The target is a DUF2911 domain-containing protein from Gemmatimonadota, possibly just one domain of it. Its sequence is: MRLPSVVSVLALAATATTLHAQGPMRVAPSGRATTEVELTFVDSAARAAAQPAKIRIDYGQPHLRGRRLGTDSLVPYDKVWRTGANAPTTLTTDVDLVIGGANVPKGSYILQTIPGRTGWKLMIQRNGAQSQAAPSTAFDPAIDVARVDLRQMTLPLAVESLTFWLIPTLQPAGQTGAPRGELRLAWGTIGLATDWSVR

The site consists mostly of loops, and the binder is a 120-residue nanobody that starts as: QVQLQESGGGLVQPGGSLRLSCAASGLTISGYDASWYRQAPGKERELVATTLELNGGTQYADSVKGRFTISRDNAKNTVSLQMNSLKPEDTAVYYCNLDNIFSSSGDDYWGQGTQVTVSS

The two are predicted to dock like this:
């Protein structure tokens, strides 16, 4: 019986034997981060027959390190921003969603944003061969699934590291309406949100 | 294999000037955000100035804005910090840093530091 009895990093390509000390550690300068919501069936037989469905965002996590957003250099307004670091920010969903009023069928997508002085937009794009040319703000139905408005707020304390949340909203007792919640992201003093629901 | 070497530190009177230089070897500074940090004894390391690879934009700590100027010379593979109107509170070890806030692998590099002392 091979039960892991040590805290293992679940690096799927690496053996668990890399846990022993290699010297001091630090937060990765632009490591990966993730947020996930599990959904389950109301019906107990369906629940027993299937794994929970998931909604997941996986992203690179840059840090301010003393820099400021909203100046004229770090996240320029009115241009597509990859909204992350390194590999693209991805949304993966096992269920059909509505995000910010837009239909998003189950599957995998690239998330980007267009920062704006009067409002930000969330871009939801088909996961696949992305153009290697400079990003365009023009909507292209071959690539873009949706663009949705993000509600913006100024946060009272700066968020050092780009962070996404998927926050479910629980139904009142006895209600069985479709699952829903908020999609949020924040970095520096900029907070952004839109809604998600299962279709 | 990658080395950042700072120079130009020293002792200076209040109101004086110094120019720090950071020479990089083992890599090409084009493609990195370049920054200067400083650390006084008993204090946390703080960002002083940065120049961003993406568009060459610069940012400064409020305490040095108008007095310090960061620049880079890609041909000489160096990053510089011109420090004017120096004050005793500028006394610290100054570190050169190269990173890329959005890059893969999370590479960043630090020099060993150069002491700046502003003393009346």
């Amino acid at each position: 019986m091979r039960l892991p009895s040590v805290v293992s990093v679940l690096a799927l390509a690496a053996t668990a034997t890399t846990l022993h000390a290699q010297g001091p550690m630090r937060v990765a300068p632009s490591g990966r981060a993730t947020t996930e919501v599990e959904l389950t069936f109301v019906d107990s037989a369906a629940r027993a027959a299937a794994q929970p469905a998931k909604i997941r965002i996986d992203y690179g996590q840059p840090h301010l390190r003393g820099r400021r957003l909203g100046t004229d250099s770090l996240v320029p307004y009115d241009k597509v921003w990859r909204t992350g670091a390194n590999a693209p920010t991805t949304l993966t969903t096992d269920v059909d969603l509505v995000i910010g009023g837009a239909n998003v069928p189950k599957g995998s997508y690239i998330l980007q944003t267009i920062p704006g002085r009067t409002g930000w937009k969330l871009m939801i794009q088909r996961n696949g061969a992305q153009s290697q040319a400079a990003p365009s703000t023009a909507f292209d139905p071959a690539i873009d699934v949706a663009r949705v408005d993000l509600r913006q707020m100024t946060l009272p304390l700066a968020v050092e590291s780009l962070t996404f949340w998927l926050i479910p909203t629980l139904q009142p007792a006895g209600q069985t309406g479709a699952p829903r919640g908020e999609l949020r992201l924040a970095w520096g003093t900029i907070g952004l949100a839109t809604d998600w629901s299962v279709r | 294999q990658v080395q950042l070497q700072e120079s130009g530190g020293g002792l200076v009177q209040p109101g004086g000037s110094l120019r720090l230089s950071c020479a990089a070897s083992g890599l090409t500074i084009s493609g990195y955000d370049a920054s200067w940090y400083r650390q006084a004894p008993g204090k946390e390391r703080e960002l002083v100035a940065t120049t961003l690879e993406l568009n060459g934009g610069t940012q400064y700590a409020d305490s040095v804005k108008g007095r310090f100027t960061i620049s880079r010379d890609n041909a000489k593979n160096t990053v510089s910090l011109q420090m004017n109107s120096l004050k005793p509170e500028d006394t610290a070890v100054y570190y050169c840093n190269l990173d890329n806030i959005f890059s893969s692998s999370g590479d960043d590099y630090w020099g060993q530091g150069t002491q700046v002392t502003v003393s009346s």

Numbering runs sequentially along each chain, not by an antibody scheme. All structures and binding effects here are computed predictions, not measurements.

The site combines arginines (R26, R65, R67, R68) with a hydrophobic patch (P62, L74, W81, W187). In the binder's CDR3, D99 forms salt bridges with target R65 and R67, and D108 with R26 and R65. Binder F102 rests on the patch, while the backbone around it hydrogen-bonds to target S30, R82 and N86. In CDR2, L52 and L54 lie against target L74 and P76, respectively. This design is our first baseline.

The mutant N55F with F102H is predicted to leave binding about unchanged. In CDR2, F55 reaches target L74, V75 and P76, whereas the asparagine only grazes D72 and S73. The smaller, more polar H102 gives up the phenylalanine's packing on the patch. A gain may be offsetting a loss, and neither mutation is kept.

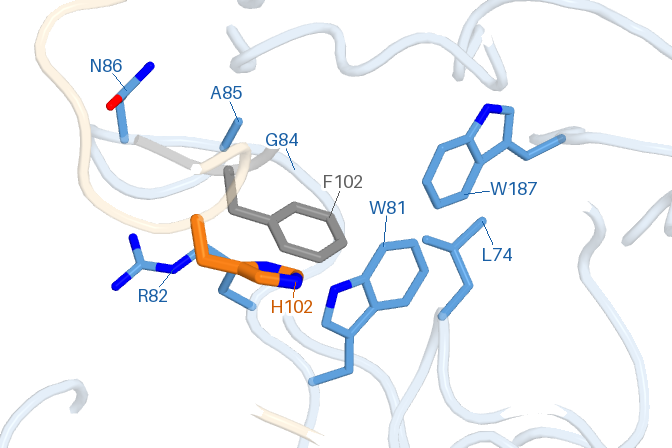
F102H beside target L74, W81, R82 and W187, with the old side chain gray, the new one orange and target residues blue. Throughout, dashed lines are the polar contacts of just the one model drawn; the text goes by what most predictions agree on, which may be fewer bonds.

Pairing S35D with N55E is predicted to diminish binding greatly. Originally, S35 in CDR1 has no stable target contact and binder N55 has only marginal ones. The mutant cannot be placed reliably on the target, so the contacts do not explain the loss or show which new carboxylate matters.

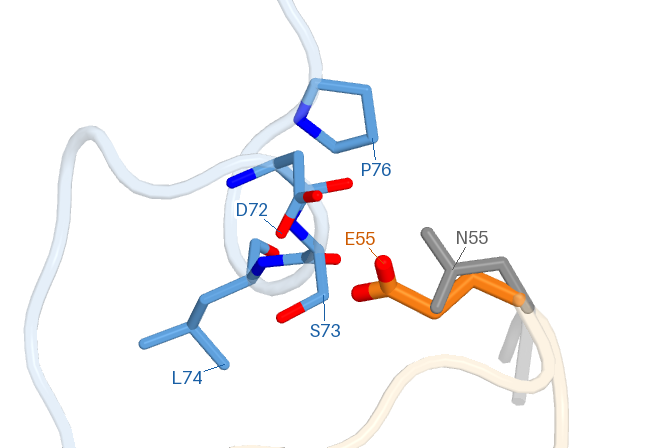
N55E overlaid on the baseline pose, near target D72, S73, L74 and P76.

D99E alone is predicted to diminish binding. The aspartate bridges target R65 and R67, and glutamate keeps the charge while adding a methylene. Salt bridges depend on geometry, so the extra length may fit poorly in this background, although there is no dependable model to confirm it.

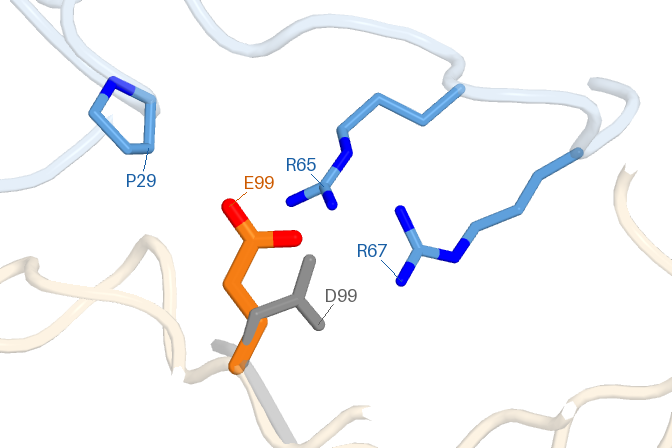
D99E overlaid on the baseline pose, with target P29, R65 and R67.

With S105K, predicted binding stays much the same. Serine and lysine at this CDR3 position both merely brush target N86, which suggests room for a longer side chain but little for it to do. The baseline stands.

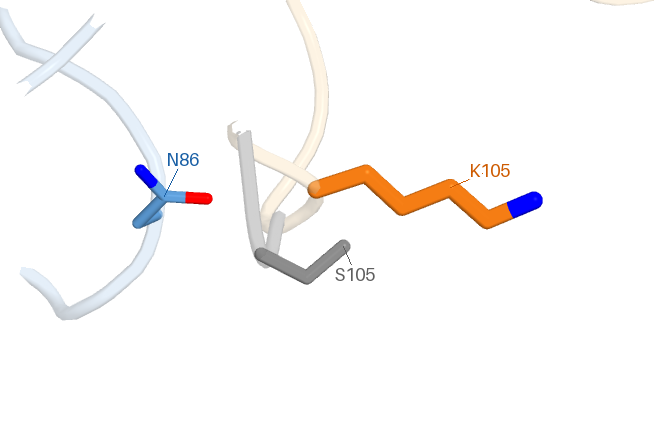
S105K near target N86, with the old binder overlaid on the new pose.

One residue earlier, S104R is predicted to diminish binding sharply. The serine sits against target N86 and hydrogen-bonds to it through its backbone. Arginine may be too bulky for so close an approach, though the mutant's placement is uncertain.

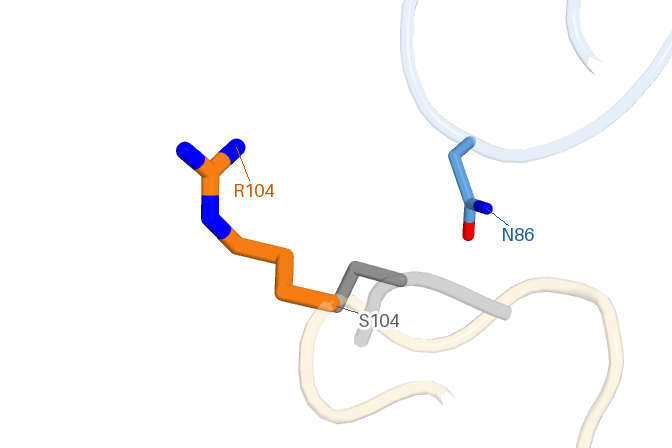
S104R overlaid on the baseline pose, beside target N86.

Together, L54Y and D108N are predicted to diminish binding greatly. Tyrosine enlarges the side chain that meets target P76, and asparagine removes the charge that pairs with target R26 and R65. Losing those salt bridges is a plausible cause, but no reliable complex emerges and neither mutation is isolated.

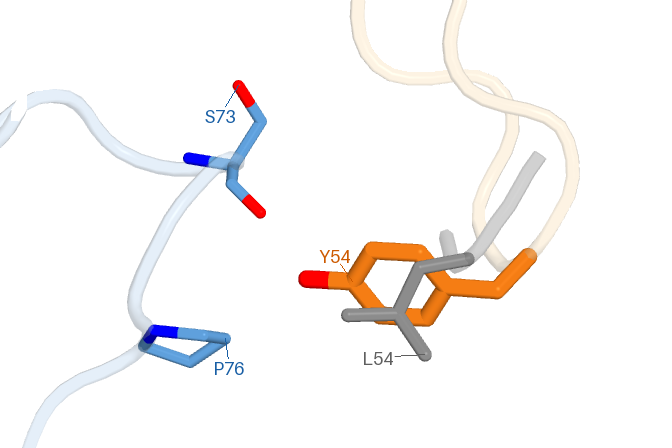
L54Y overlaid on the baseline pose, with target S73 and P76.

The combination of E53K and D99E is predicted to boost binding, and it becomes the baseline. E99 keeps the salt bridges to target R65 and R67 and also lies along R65, while binder I101 loses its packing against target W187. Position 53 in CDR2 has no lasting contact before or after. Yet E53K is all that separates this mutant from D99E alone, so it matters, at least alongside E99. Its effect may be indirect, through overall charge or loop shape.

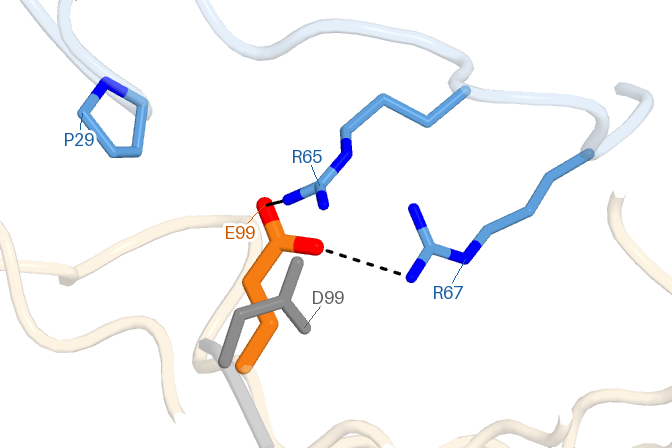
D99E with target P29, R65 and R67.

A mutant carrying L54K, F102Y, S104T and G106S is predicted to diminish binding. K54 loses the leucine's packing against target V75 and P76, Y102 leaves the hydrophobic patch, and T104 lacks the backbone hydrogen bond to target N86. Binder position 106 stays peripheral. More polar side chains probably suit the two nonpolar surfaces poorly, but the blame cannot be apportioned.

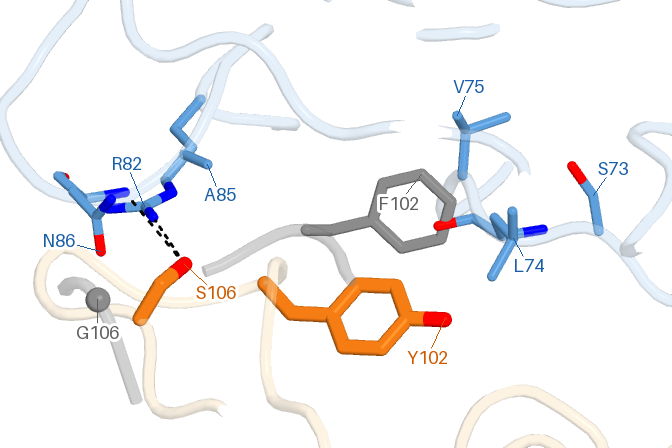
F102Y and G106S near target L74, R82 and N86, with the old binder overlaid on the new pose.

Combining L54V, N55G, N100R and G106R is predicted to diminish binding severely. Of the replaced residues, only L54 has substantial contacts, with target V75 and P76. Valine shortens that side chain, glycine can loosen CDR2, and the new CDR3 arginines may be repelled by an arginine-rich site. Without a trustworthy pose, these remain conjectures.

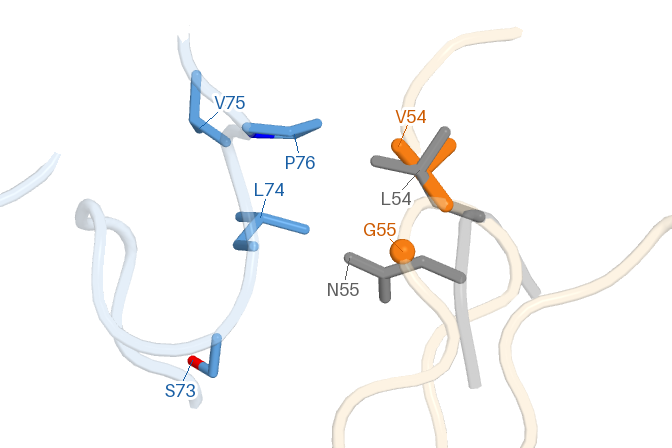
L54V and N55G with target S73, L74, V75 and P76.

In CDR3, S103D is predicted to boost binding greatly, and it joins the baseline. The serine lightly touches target A85 and N86, and the aspartate is just as loosely in touch with R82 and N86. Attraction to R82 is plausible, since charges act at a distance, but no salt bridge appears and the contacts do not account for so large a gain.

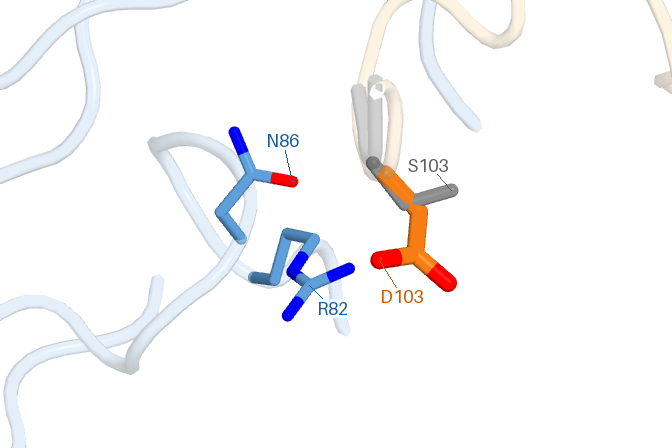
S103D with target R82 and N86.

I101H with D107W is predicted to diminish binding greatly. In the baseline, I101 leans on target R67 and hydrogen-bonds through its backbone to target S30, while D107 forms a salt bridge with target R26. The mutant has no well-defined placement. Trading an aliphatic side chain and a carboxylate for rings may disturb both sets of CDR3 contacts.

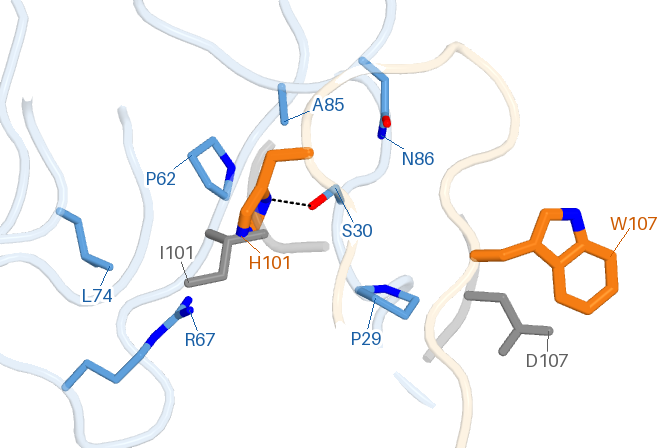
I101H and D107W with target P29, S30, R67 and N86.

When L52F is paired with the reversion D103S, predicted binding holds roughly level. F52 keeps the leucine's contacts with target S73 and L74 and extends to R67, while S103 only skims target N86. The reversion alone would restore the previous baseline, predicted to be much weaker, so the phenylalanine appears to make up the difference. The baseline nevertheless stays as it is.

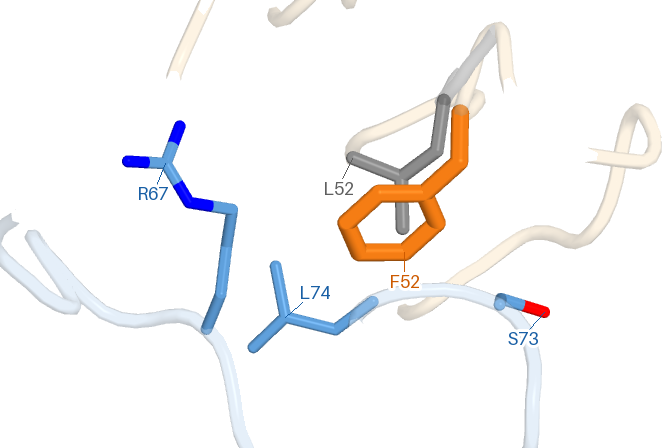
L52F with target R67, S73 and L74.

The set S35T, F102R, G106N and D107L is predicted to diminish binding steeply. R102 contacts target L74 but abandons P62, W81 and W187, along with the backbone hydrogen bonds to R82 and N86. L107 loses the salt bridge to target R26. N106 gains a hydrogen bond to the backbone of target S30, and T35 remains marginal. The lost aromatic packing and charge pairing probably outweigh the gains.

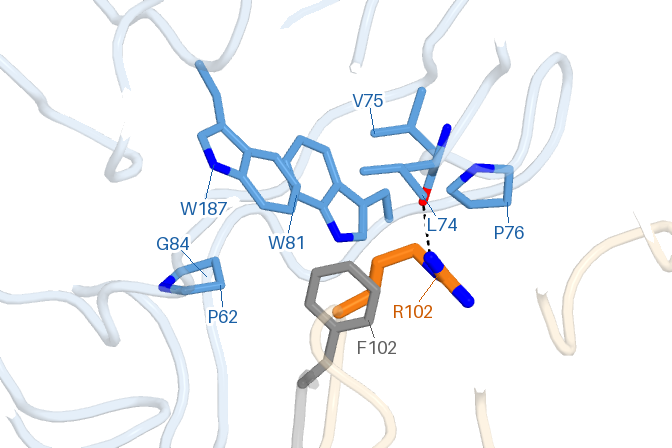
F102R with target P62, L74, W81 and W187.

L54N makes little predicted difference to binding and is not kept. The leucine lies against target S73, V75 and P76, whereas the asparagine has no persistent contact. This packing therefore seems dispensable, a reason not to pin the earlier combined losses on binder position 54.

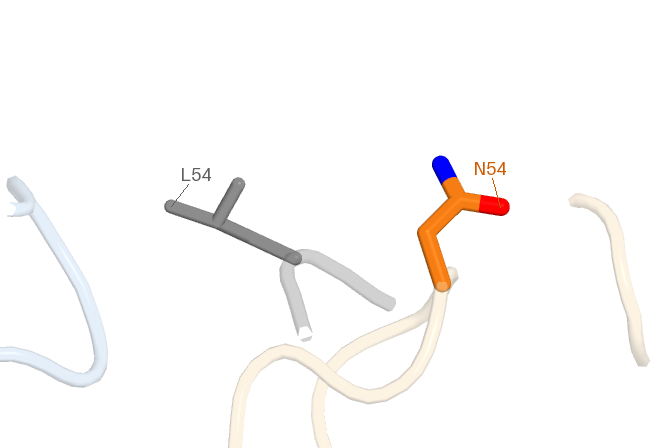
L54N with the old binder overlaid on the new pose and no target residue near enough to draw.

Introducing L52I and E99D is predicted to diminish binding. Isoleucine, branched closer to the backbone, retains target S73 but loses L74. D99 preserves the salt bridges to target R65 and R67 but no longer packs along R65. Either loss of packing could contribute, even with the charges unchanged.

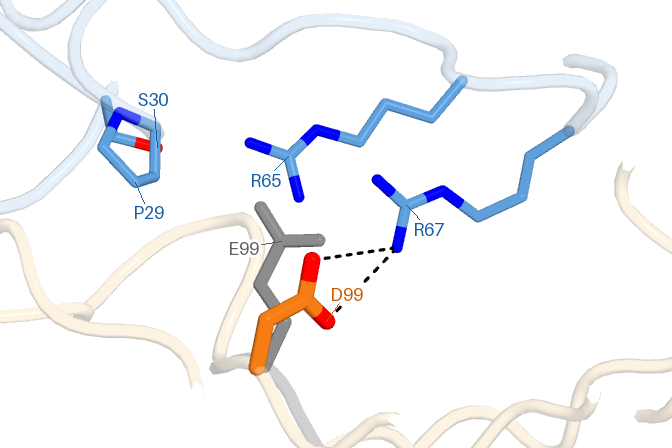
E99D with target P29, S30, R65 and R67.

The mutant with L52F, N55D, S105K and D107E is predicted to boost binding, and all four mutations are carried forward. F52 again adds contact with target R67, whose flat guanidinium group can suit an aromatic neighbour. D55 turns a glancing contact into packing and a hydrogen bond with target S73. The K105 backbone bonds to target N86, while E107 gives up the salt bridge to target R26. The earlier L52F mutant points to a role for F52, but this comparison cannot divide the credit.

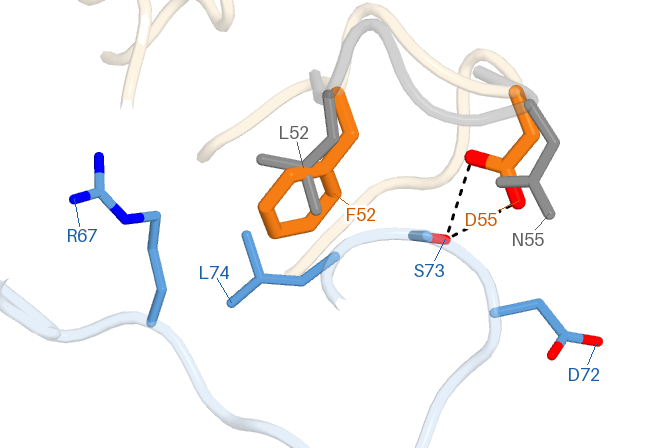
L52F and N55D with target R67, D72, S73 and L74.

K105Y together with D108K is predicted to diminish binding greatly. In the baseline, the K105 backbone bonds to target N86, and D108 pairs with target R26 and R65 while resting on P29. The mutant's position is unresolved, but lysine would face those arginines with a like charge. That reading agrees with the D108N mutant, though neither tests position 108 alone.

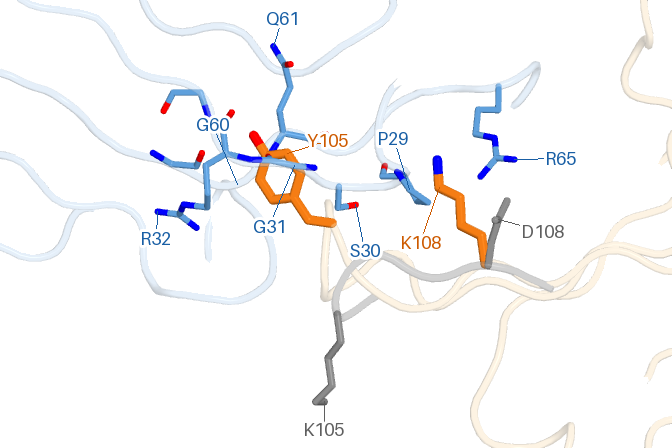
D108K and K105Y overlaid on the baseline pose, near target P29, S30, R32 and R65.

The best design overall carries L52F, E53K, N55D, D99E, S103D, S105K and D107E, which together are predicted to boost binding greatly over the start. Its interface is modelled with confidence, and its sequence is: QVQLQESGGGLVQPGGSLRLSCAASGLTISGYDASWYRQAPGKERELVATTFKLDGGTQYADSVKGRFTISRDNAKNTVSLQMNSLKPEDTAVYYCNLENIFDSKGEDYWGQGTQVTVSS

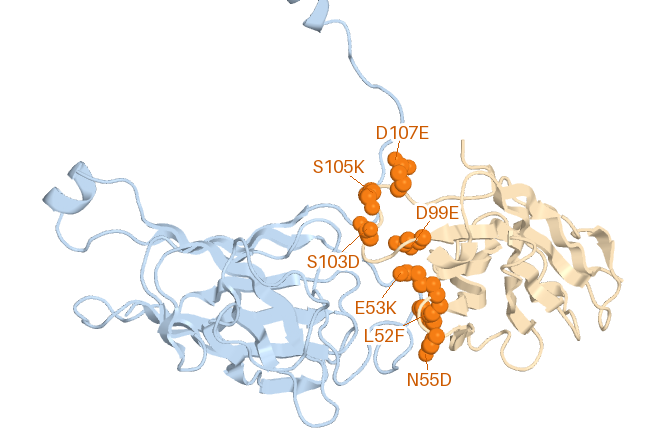
The whole final complex, with the target pale blue, the binder pale orange and side chains that differ from the start as orange spheres.

For this target, the predictions favor a CDR3 that brings acids to the arginines and phenylalanine to the hydrophobic patch. Binder D108 pairs with target R26 and R65, and E99 with R65 and R67, although glutamate is favored only in designs that also carry K53. Aspartate at binder position 103 gives the clearest gain from a single mutation. Binder F102 covers target P62, L74, W81 and W187, flanked by an aliphatic I101 against R67 and a small S104 whose backbone bonds to N86.

In CDR2, the predictions favor an aromatic F52 spanning target R67, S73 and L74, accompanied by a hydrogen-bonding residue at 55. Binder Y37, L47, T50 and Q59 hold the target loop from R65 to R68, but their alternatives are untested. There is some latitude at binder positions 54 and 105, which accept asparagine and lysine, respectively. The predictions argue against arginine at binder position 104 and, on the less direct evidence of combined mutations, against removing the negative charge at 108 or replacing F102 with a more polar side chain.